Antibody substitutions against a DUF5615 family protein

The target is a DUF5615 family PIN-like protein from Cytophagales.

Target sequence: MIVADESLNANFTHELRKLGYEIYAIQESDAGISDKEVIEISKRLGSILITEDKDFGEWIFSHHIKDLSVIFLRYEKKYFEKVLNALIDSLNQIDQEPDYQFITITKDKIRKRKL

Starting antibody Fv, numbered sequentially along each chain: VH: EVKLEESGGGLVQPGGSMKLSCAASGFAFEGFKMDWVRQSPEKGLEWVAEIKNAYQGLATNYAESVKGRFTISRDDSRSVVYLQMNNLKPEDTGIYYCTGIKFEYWGQGTTLTVSS VL: DIVLTQSPASLAVSLGQRATISCRASESVLKRKRNYLNWFQQKAGQPPKFLIYAASNLLSGVPARFSGSGSGTDFSLIIHPVEEDDTAVYFCQQDLRLPITFGGGTKLEIK

Here is the predicted structure of the unmutated complex.
Amino acid sequence: MIVADESLNANFTHELRKLGYEIYAIQESDAGISDKEVIEISKRLGSILITEDKDFGEWIFSHHIKDLSVIFLRYEKKYFEKVLNALIDSLNQIDQEPDYQFITITKDKIRKRKL
Amino acid sequence: EVKLEESGGGLVQPGGSMKLSCAASGFAFEGFKMDWVRQSPEKGLEWVAEIKNAYQGLATNYAESVKGRFTISRDDSRSVVYLQMNNLKPEDTGIYYCTGIKFEYWGQGTTLTVSS
Amino acid sequence: DIVLTQSPASLAVSLGQRATISCRASESVLKRKRNYLNWFQQKAGQPPKFLIYAASNLLSGVPARFSGSGSGTDFSLIIHPVEEDDTAVYFCQQDLRLPITFGGGTKLEIK
């Protein structure tokens, strides 16, 4: 299960659904809710949270959220396919990991931090 | 707001057939697995069937007690999940709930009575 | 199949007191640091209502007088202080693997 934060480009949601991922998209169901509410939904669904909002990522570390894996995307639109492939790889790696992870994906790098 | 509404229940004789419907709204229905759960005084809450989304091949799974008799299906264009029930038995009597998004949302239920 | 055994089958508690409901799983429902054990409340004539996920986490809008505890195979739902609105049947559920299974229920009545 994936929760797509309202900040996530809907093209990622579309492509991931084509691969069979179940996605709760905040933009579709709960537009305008707070970051705290998004985190609660993500934990409740046992999901991986995907966001493009950097303040959200800083909020997670500053509040010591330890029971939710998060993927933060920071990219320019022309790199969409490269970032999509890295996102799919990271989703597969989280399924194999015993610990919750915070993953940052850019056009050049994947950075992982254990939560 | 997520809403689920079941319909199609009623009285049927043993060996008969019935088709239940569940209308869904307020979420991207086509992206989610859907379930049927039934409830009776004798057995309590009992999971019946699931159907996965189209990208997962509309894969289905059934409780052993209903395998071969019940068929779950969905129409994503109409946001409806169905339960076709054949060769009904008295032990199939109960309230049938449609549920989704990892059992967070439930309809009001529709009652099936299988009695001679 | 993972069998969930609830106790007691029924419970009568005075207003303002503590109610404790037990759920025991025939197998561990712990996977990757998450207990796949949920709690539902069902009032007469209504569908089940989701209360607690992952053993101990309250859904939004659930009063703080509800709490859940336990890990692996042994779980409890605690209601303190009990209020009149808490008259219901309470079910545990495991969602670790198919078939999804429920406990037999515990009927809570207020004296």

All structures and binding outcomes here come from computation, not from experiment.

1. Q: With the starting design as the template, what does heavy-chain Gly26→Leu/Phe32→Val do? A: It is predicted to impair binding. In CDR-H1, Gly26 only grazes target Ser29, while Phe32 rests against target Met1, Ile23 and Tyr24. Valine may be too short to cover that hydrophobic patch, but the variant yields no reliable pose, and either substitution could be responsible.

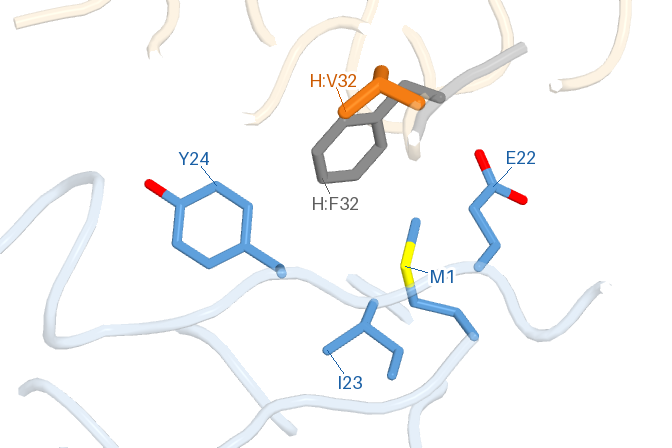
Heavy-chain Phe32→Val near target Met1, Ile23 and Tyr24, with the old side chain gray, the new one orange and target residues blue. In every panel, a dashed line is a polar contact in that particular model; only those that persist from model to model count as bonds in the text.

2. Q: How does heavy-chain Phe27→Trp/Phe32→Ile compare? A: Predicted binding is reduced. Phe27 sits at the edge of the interface, brushing target Ser29. Isoleucine keeps position 32 hydrophobic but branches close to the backbone, which may suit the patch less well than a flat ring. The complex is too uncertain to separate the two effects.

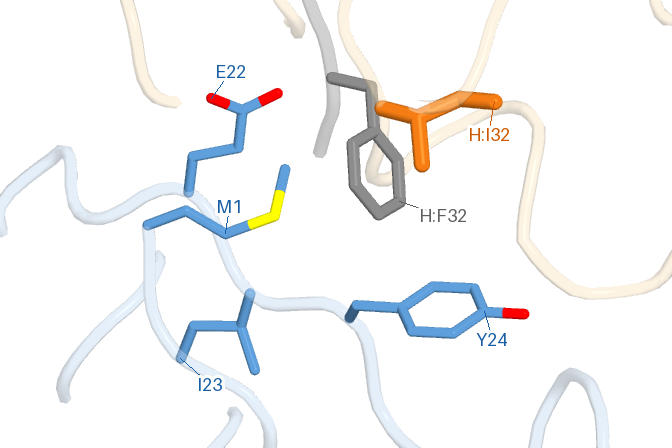
Heavy-chain Phe32→Ile beside target Met1, Ile23 and Tyr24.

3. Q: What about heavy-chain Phe32→Trp with light-chain Ser60→His? A: This variant scores below the template. Both side chains grow, one over the target's Met1 and Tyr24 patch, the other in CDR-L2, where serine scarcely reaches target Glu40. Crowding is plausible, though there is no dependable structure to show it.

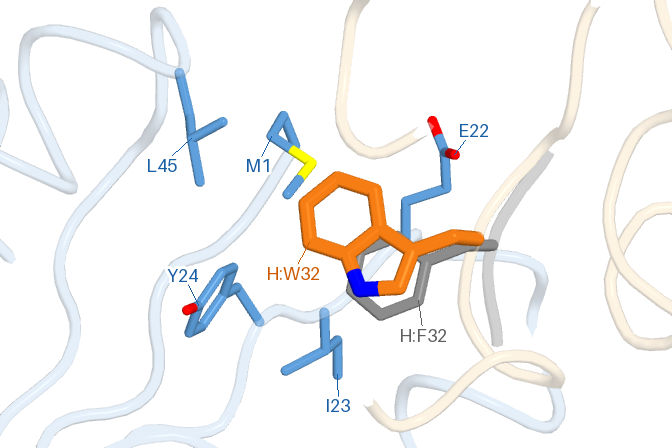
Heavy-chain Phe32→Trp with target Met1, Ile23, Tyr24 and Leu45.

4. Q: What follows from heavy-chain Ile101→Leu and light-chain Tyr53→Arg? A: Predicted affinity falls. In the template, Ile101 of CDR-H3 packs against target Tyr24 and Leu45, and the framework residue Tyr53 lies against target Lys43 and Arg44. Arginine could be repelled by those positive charges, and leucine could alter the fit. The variant's placement is unresolved, so both remain guesses.

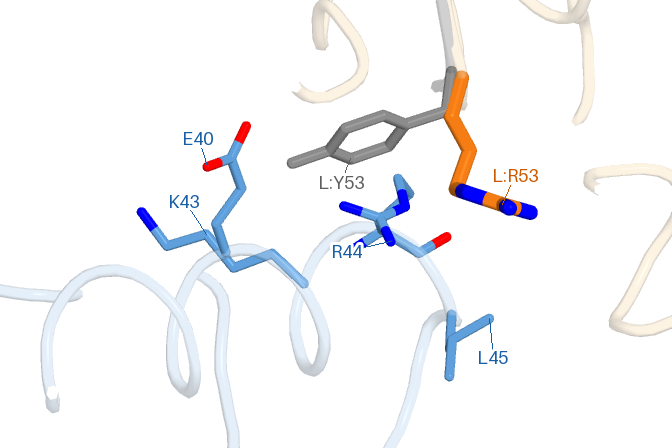
Light-chain Tyr53→Arg overlaid on the template's pose, near target Glu40, Lys43 and Arg44.

5. Q: How does heavy-chain Gly31→Asp with light-chain Tyr53→Ile fare? A: It is expected to be a weaker binder, and it gives no trustworthy pose. Gly31 in CDR-H1 skims target Tyr21, Glu22 and Ile23, so aspartate brings negative charge close to an acidic residue. Isoleucine, meanwhile, removes the ring that lies along target Lys43 and Arg44. Either might be costly.

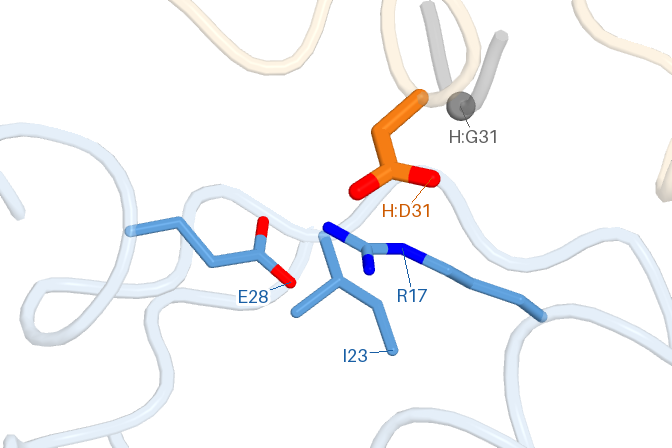
Heavy-chain Gly31→Asp overlaid on the template's pose, with target Arg17, Ile23 and Glu28.

6. Q: What is the effect of heavy-chain Gly31→Ser plus light-chain Arg32→Leu? A: The pair is predicted to impair binding. Arg32 in CDR-L1 hydrogen-bonds to the backbone of target Ile94 and Glu97, which a leucine side chain cannot do. That is a plausible cause, but the serine arrives with it and the new contacts cannot be modelled reliably.

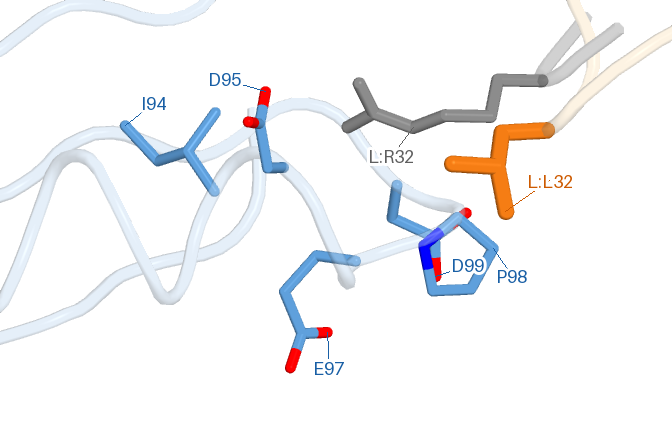
Light-chain Arg32→Leu near target Ile94, Asp95 and Glu97.

7. Q: What does heavy-chain Phe27→Tyr do alone? A: Predicted binding is essentially unchanged. Tyrosine brushes target Ser29 just as phenylalanine does, with no evident partner for its hydroxyl. Elsewhere, light-chain Arg32 gains packing against target Asp95, to little apparent effect. The starting design remains the template.

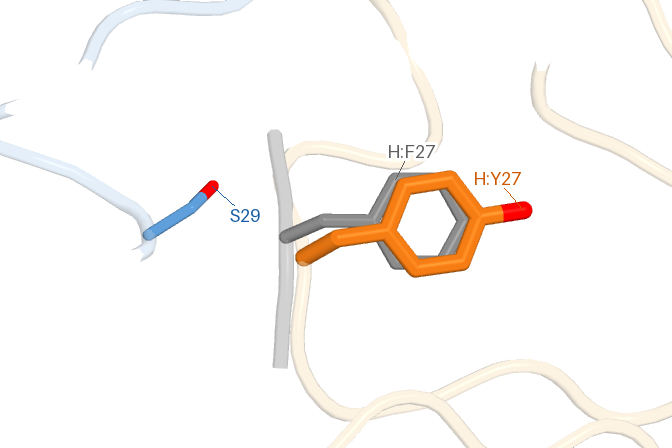
Heavy-chain Phe27→Tyr beside target Ser29.

8. Q: And heavy-chain Gly31→Ala/Phe32→Met? A: Predicted affinity rises sharply, and this variant becomes the template. Ala31 makes only glancing contact with target Arg17, Glu22, Ile23 and Glu28. Met32 keeps target Met1 and Tyr24 but lets go of Ile23. The heavy-chain Ala28 backbone gains a hydrogen bond to target Ser29, and light-chain Arg32 packs against target Asp95, while heavy-chain Ile101 and Glu104 lose their packing with target Leu45. Flexible methionine may let the loop settle better, or alanine may steady it. The contacts do not readily explain so large a gain.

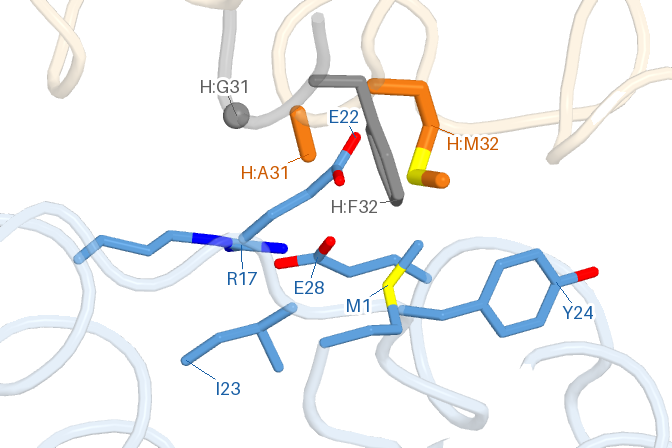
Heavy-chain Gly31→Ala/Phe32→Met with target Met1, Arg17, Glu22, Ile23, Tyr24 and Glu28.

9. Q: What happens with heavy-chain Phe27→Tyr/Glu104→Gln? A: Predicted binding is improved, and both substitutions are carried forward. Tyr27 still only grazes target Ser29. In CDR-H3, position 104 trades its salt bridge with target Arg44 for a hydrogen bond and keeps its packing there. The backbones of heavy-chain Ile101 and Lys102 now also bond to Arg44, and Lys102 bonds to the target Leu45 backbone. This network may outweigh the lost charge pair. The neutral result for Tyr27 on the earlier template points toward glutamine, although glutamine is never tested alone.

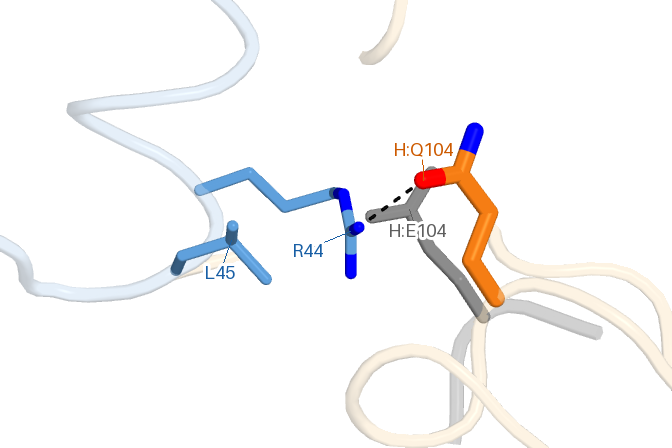
Heavy-chain Glu104→Gln next to target Arg44 and Leu45.

10. Q: Where does heavy-chain Gly26→Leu/Gln104→Arg land? A: It scores far below the template, with no convincing pose. Arginine puts a positive charge where glutamine bonds to target Arg44, making repulsion a reasonable suspicion. However, Leu26 also appears in variant 1, and replacing that glycine near target Ser29 could strain CDR-H1.

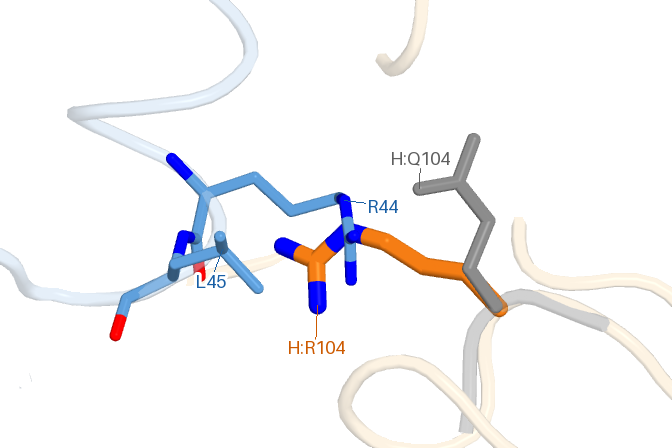
Heavy-chain Gln104→Arg overlaid on the template's pose, beside target Arg44 and Leu45.

11. Q: What comes of heavy-chain Ala28→Val with light-chain Lys33→Arg? A: The variant is expected to be a weaker binder. Val28 keeps the backbone hydrogen bond to target Ser29 and adds packing against target Glu28. Arg33 in CDR-L1 preserves the salt bridge to target Asp99 and also reaches target Tyr100. These contacts leave the decline unexplained, a reminder that touching more of the target need not help.

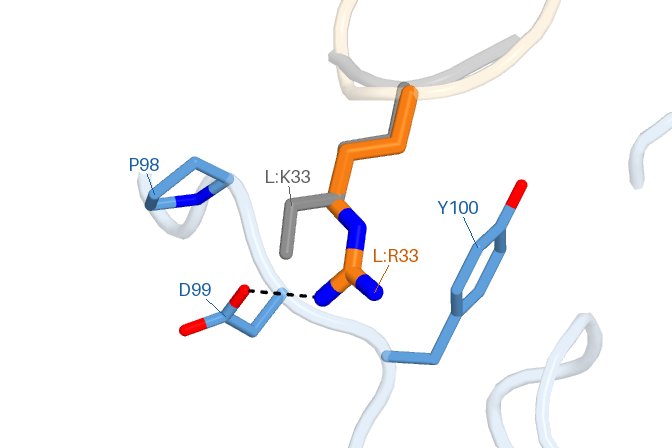
Light-chain Lys33→Arg near target Pro98, Asp99 and Tyr100.

12. Q: How about heavy-chain Gln104→Glu with light-chain Arg34→Trp? A: Predicted affinity falls steeply. Arg34 in CDR-L1 hydrogen-bonds to the backbone of target Lys43 and Arg44, near the end of a helix, and a rigid indole is unlikely to reproduce that. Restoring glutamate also removes the glutamine facing target Arg44. With no credible pose, the loss cannot be divided between them.

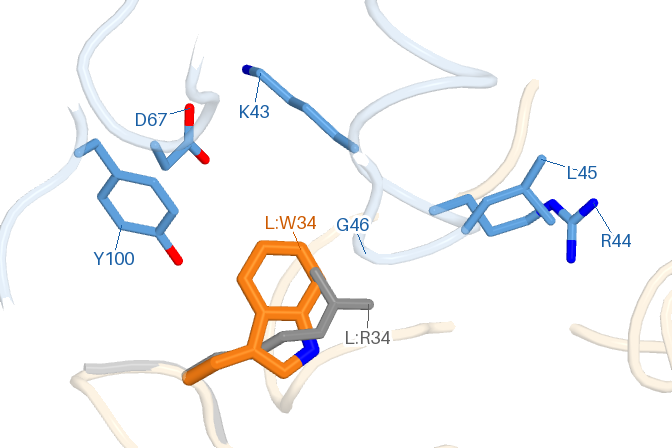
Light-chain Arg34→Trp overlaid on the template's pose, near target Lys43, Arg44 and Gly46.

13. Q: What does heavy-chain Tyr55→Asn do? A: Predicted binding is greatly reduced. Tyr55 in CDR-H2 lies against Arg17 and Lys18 on a target helix. Asparagine still packs against Arg17 and gains a hydrogen bond to its backbone, but loses Lys18. The new bond apparently cannot replace what the full tyrosine side chain offers these long, basic residues.

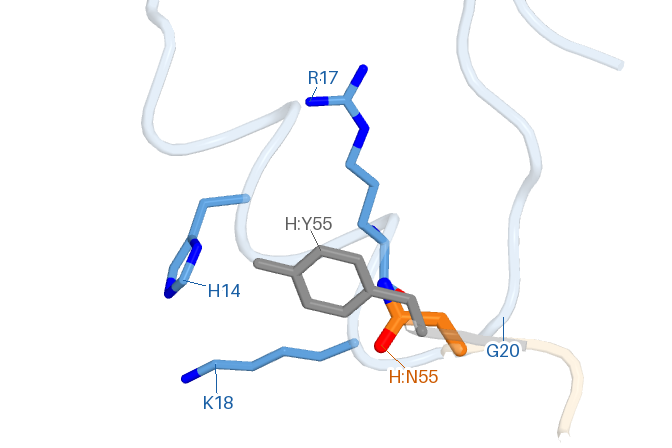
Heavy-chain Tyr55→Asn with target His14, Arg17 and Lys18.

14. Q: What is the result of heavy-chain Lys102→Trp? A: It is predicted to improve binding, and Trp102 joins the template. Lysine packs against target Met1 and Leu45 and bonds to the Leu45 backbone. Tryptophan gives up Met1 and that bond, but keeps the Leu45 packing and its own backbone bond to target Arg44. It also packs against target Glu22 and hydrogen-bonds to it, and heavy-chain Met32 now touches Glu22 too. The indole probably suits this mixed site because it pairs a broad nonpolar face with an NH donor.

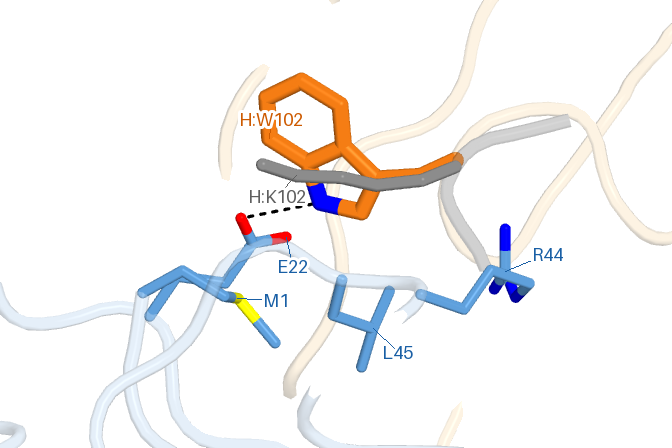
Heavy-chain Lys102→Trp among target Met1, Glu22, Arg44 and Leu45.

15. Q: How does heavy-chain Tyr55→Phe perform? A: It is expected to be a much weaker binder, and its pose is uncertain. Only the hydroxyl is removed from the ring lying against target Arg17 and Lys18. That hydroxyl makes no identified hydrogen bond to the target, so the contacts do not explain the drop. Taken with the asparagine result, it suggests that the site needs both the ring and its polar tip.

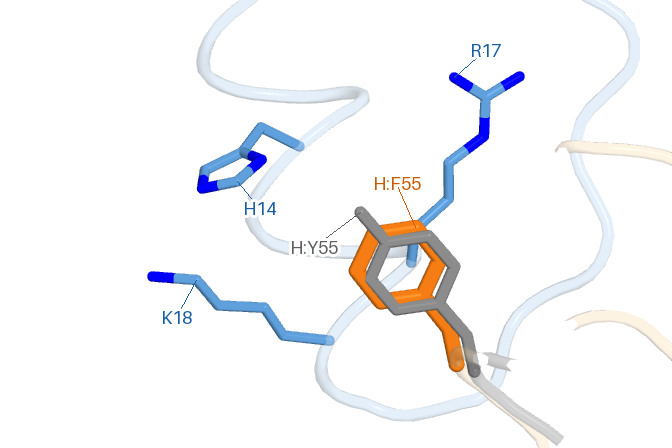
Heavy-chain Tyr55→Phe near target His14, Arg17 and Lys18.

16. Q: What happens with heavy-chain Ala31→Tyr/Gln104→Glu? A: This variant scores far below the template. Tyr31 turns light touches into packing against target Arg17 and Glu28, and Glu104 swaps the hydrogen bond to target Arg44 for a salt bridge. Heavy-chain Ala28 gains target Glu28, and Trp102 gains target Met1. However, heavy-chain Met32 loses target Met1 and Glu22, and the heavy-chain Lys33 backbone loses its bond to Glu22. The bulky tyrosine may displace CDR-H1, though the glutamate could contribute to the decline.

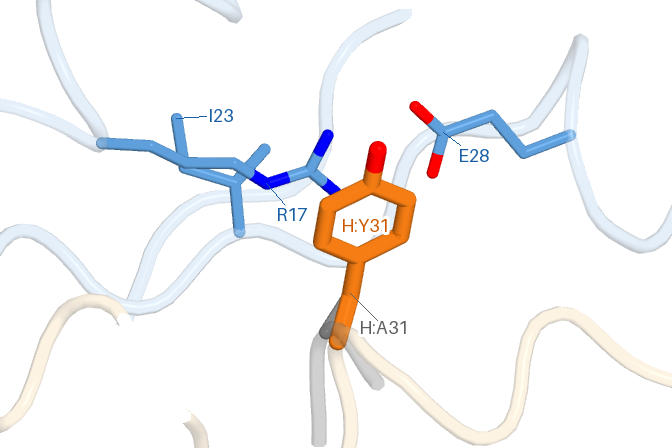
Heavy-chain Ala31→Tyr with target Arg17, Ile23 and Glu28.

17. Q: What does heavy-chain Met32→Gly do? A: It is predicted to impair binding severely, leaving no reliable pose. Glycine removes the side chain covering target Met1, Glu22 and Tyr24, and may also loosen the loop. Because this substitution comes alone, it shows that the prediction depends heavily on position 32.

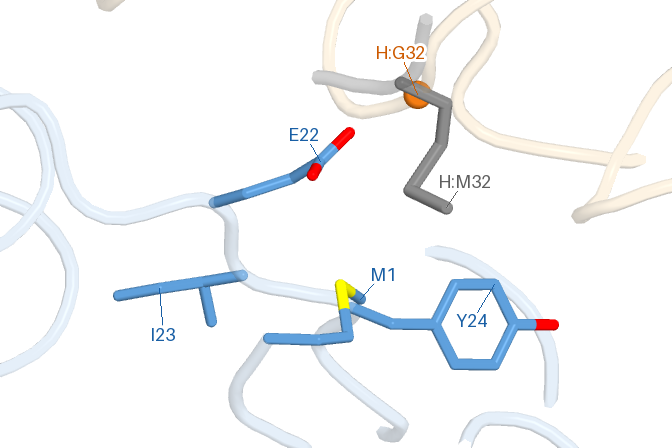
Heavy-chain Met32→Gly beside target Met1, Glu22 and Tyr24.

The best design overall is variant 14, which carries heavy-chain Phe27→Tyr/Gly31→Ala/Phe32→Met/Lys102→Trp/Glu104→Gln and the original light chain. It scores far above the start, and its interface is modelled with confidence.

Final sequence: VH: EVKLEESGGGLVQPGGSMKLSCAASGYAFEAMKMDWVRQSPEKGLEWVAEIKNAYQGLATNYAESVKGRFTISRDDSRSVVYLQMNNLKPEDTGIYYCTGIWFQYWGQGTTLTVSS VL: DIVLTQSPASLAVSLGQRATISCRASESVLKRKRNYLNWFQQKAGQPPKFLIYAASNLLSGVPARFSGSGSGTDFSLIIHPVEEDDTAVYFCQQDLRLPITFGGGTKLEIK

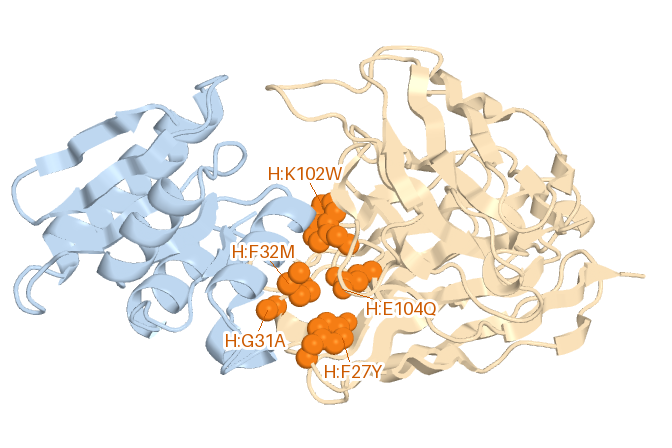
The final complex, with the target pale blue, the binder pale orange and side chains that differ from the start as orange spheres.

So what does this target want? In the heavy chain, the predictions favor a flexible hydrophobic methionine at 32 over target Met1, Glu22 and Tyr24, with a small alanine at 31. They favor tyrosine at 55 against target Arg17 and Lys18, and tryptophan at 102 spanning target Glu22 and Leu45. Around target Arg44, they lean toward neutral glutamine at 104, supported by backbone bonds from 101 and 102. The heavy chain also holds target Ser29 and Glu22 through the backbones of Ala28 and Lys33, Gly20 through Gln56, and Tyr24 through Ile101.

In the light chain, the favored design keeps a basic CDR-L1. Arg32 and Lys33 form salt bridges with target Asp95 and Asp99, and Arg34 bonds to the backbone of target Lys43 and Arg44. Light-chain Tyr53 lies along those two residues and hydrogen-bonds to target Glu40, while light-chain Leu59 adds packing against Arg44.

The predictions argue most clearly against asparagine or phenylalanine at heavy-chain 55 and glycine at heavy-chain 32. More tentatively, since these changes come only in pairs, they disfavor bulk at heavy-chain 31, valine, isoleucine or tryptophan at heavy-chain 32, extra positive charge facing target Arg44, and replacing light-chain Arg32, Arg34 or Tyr53.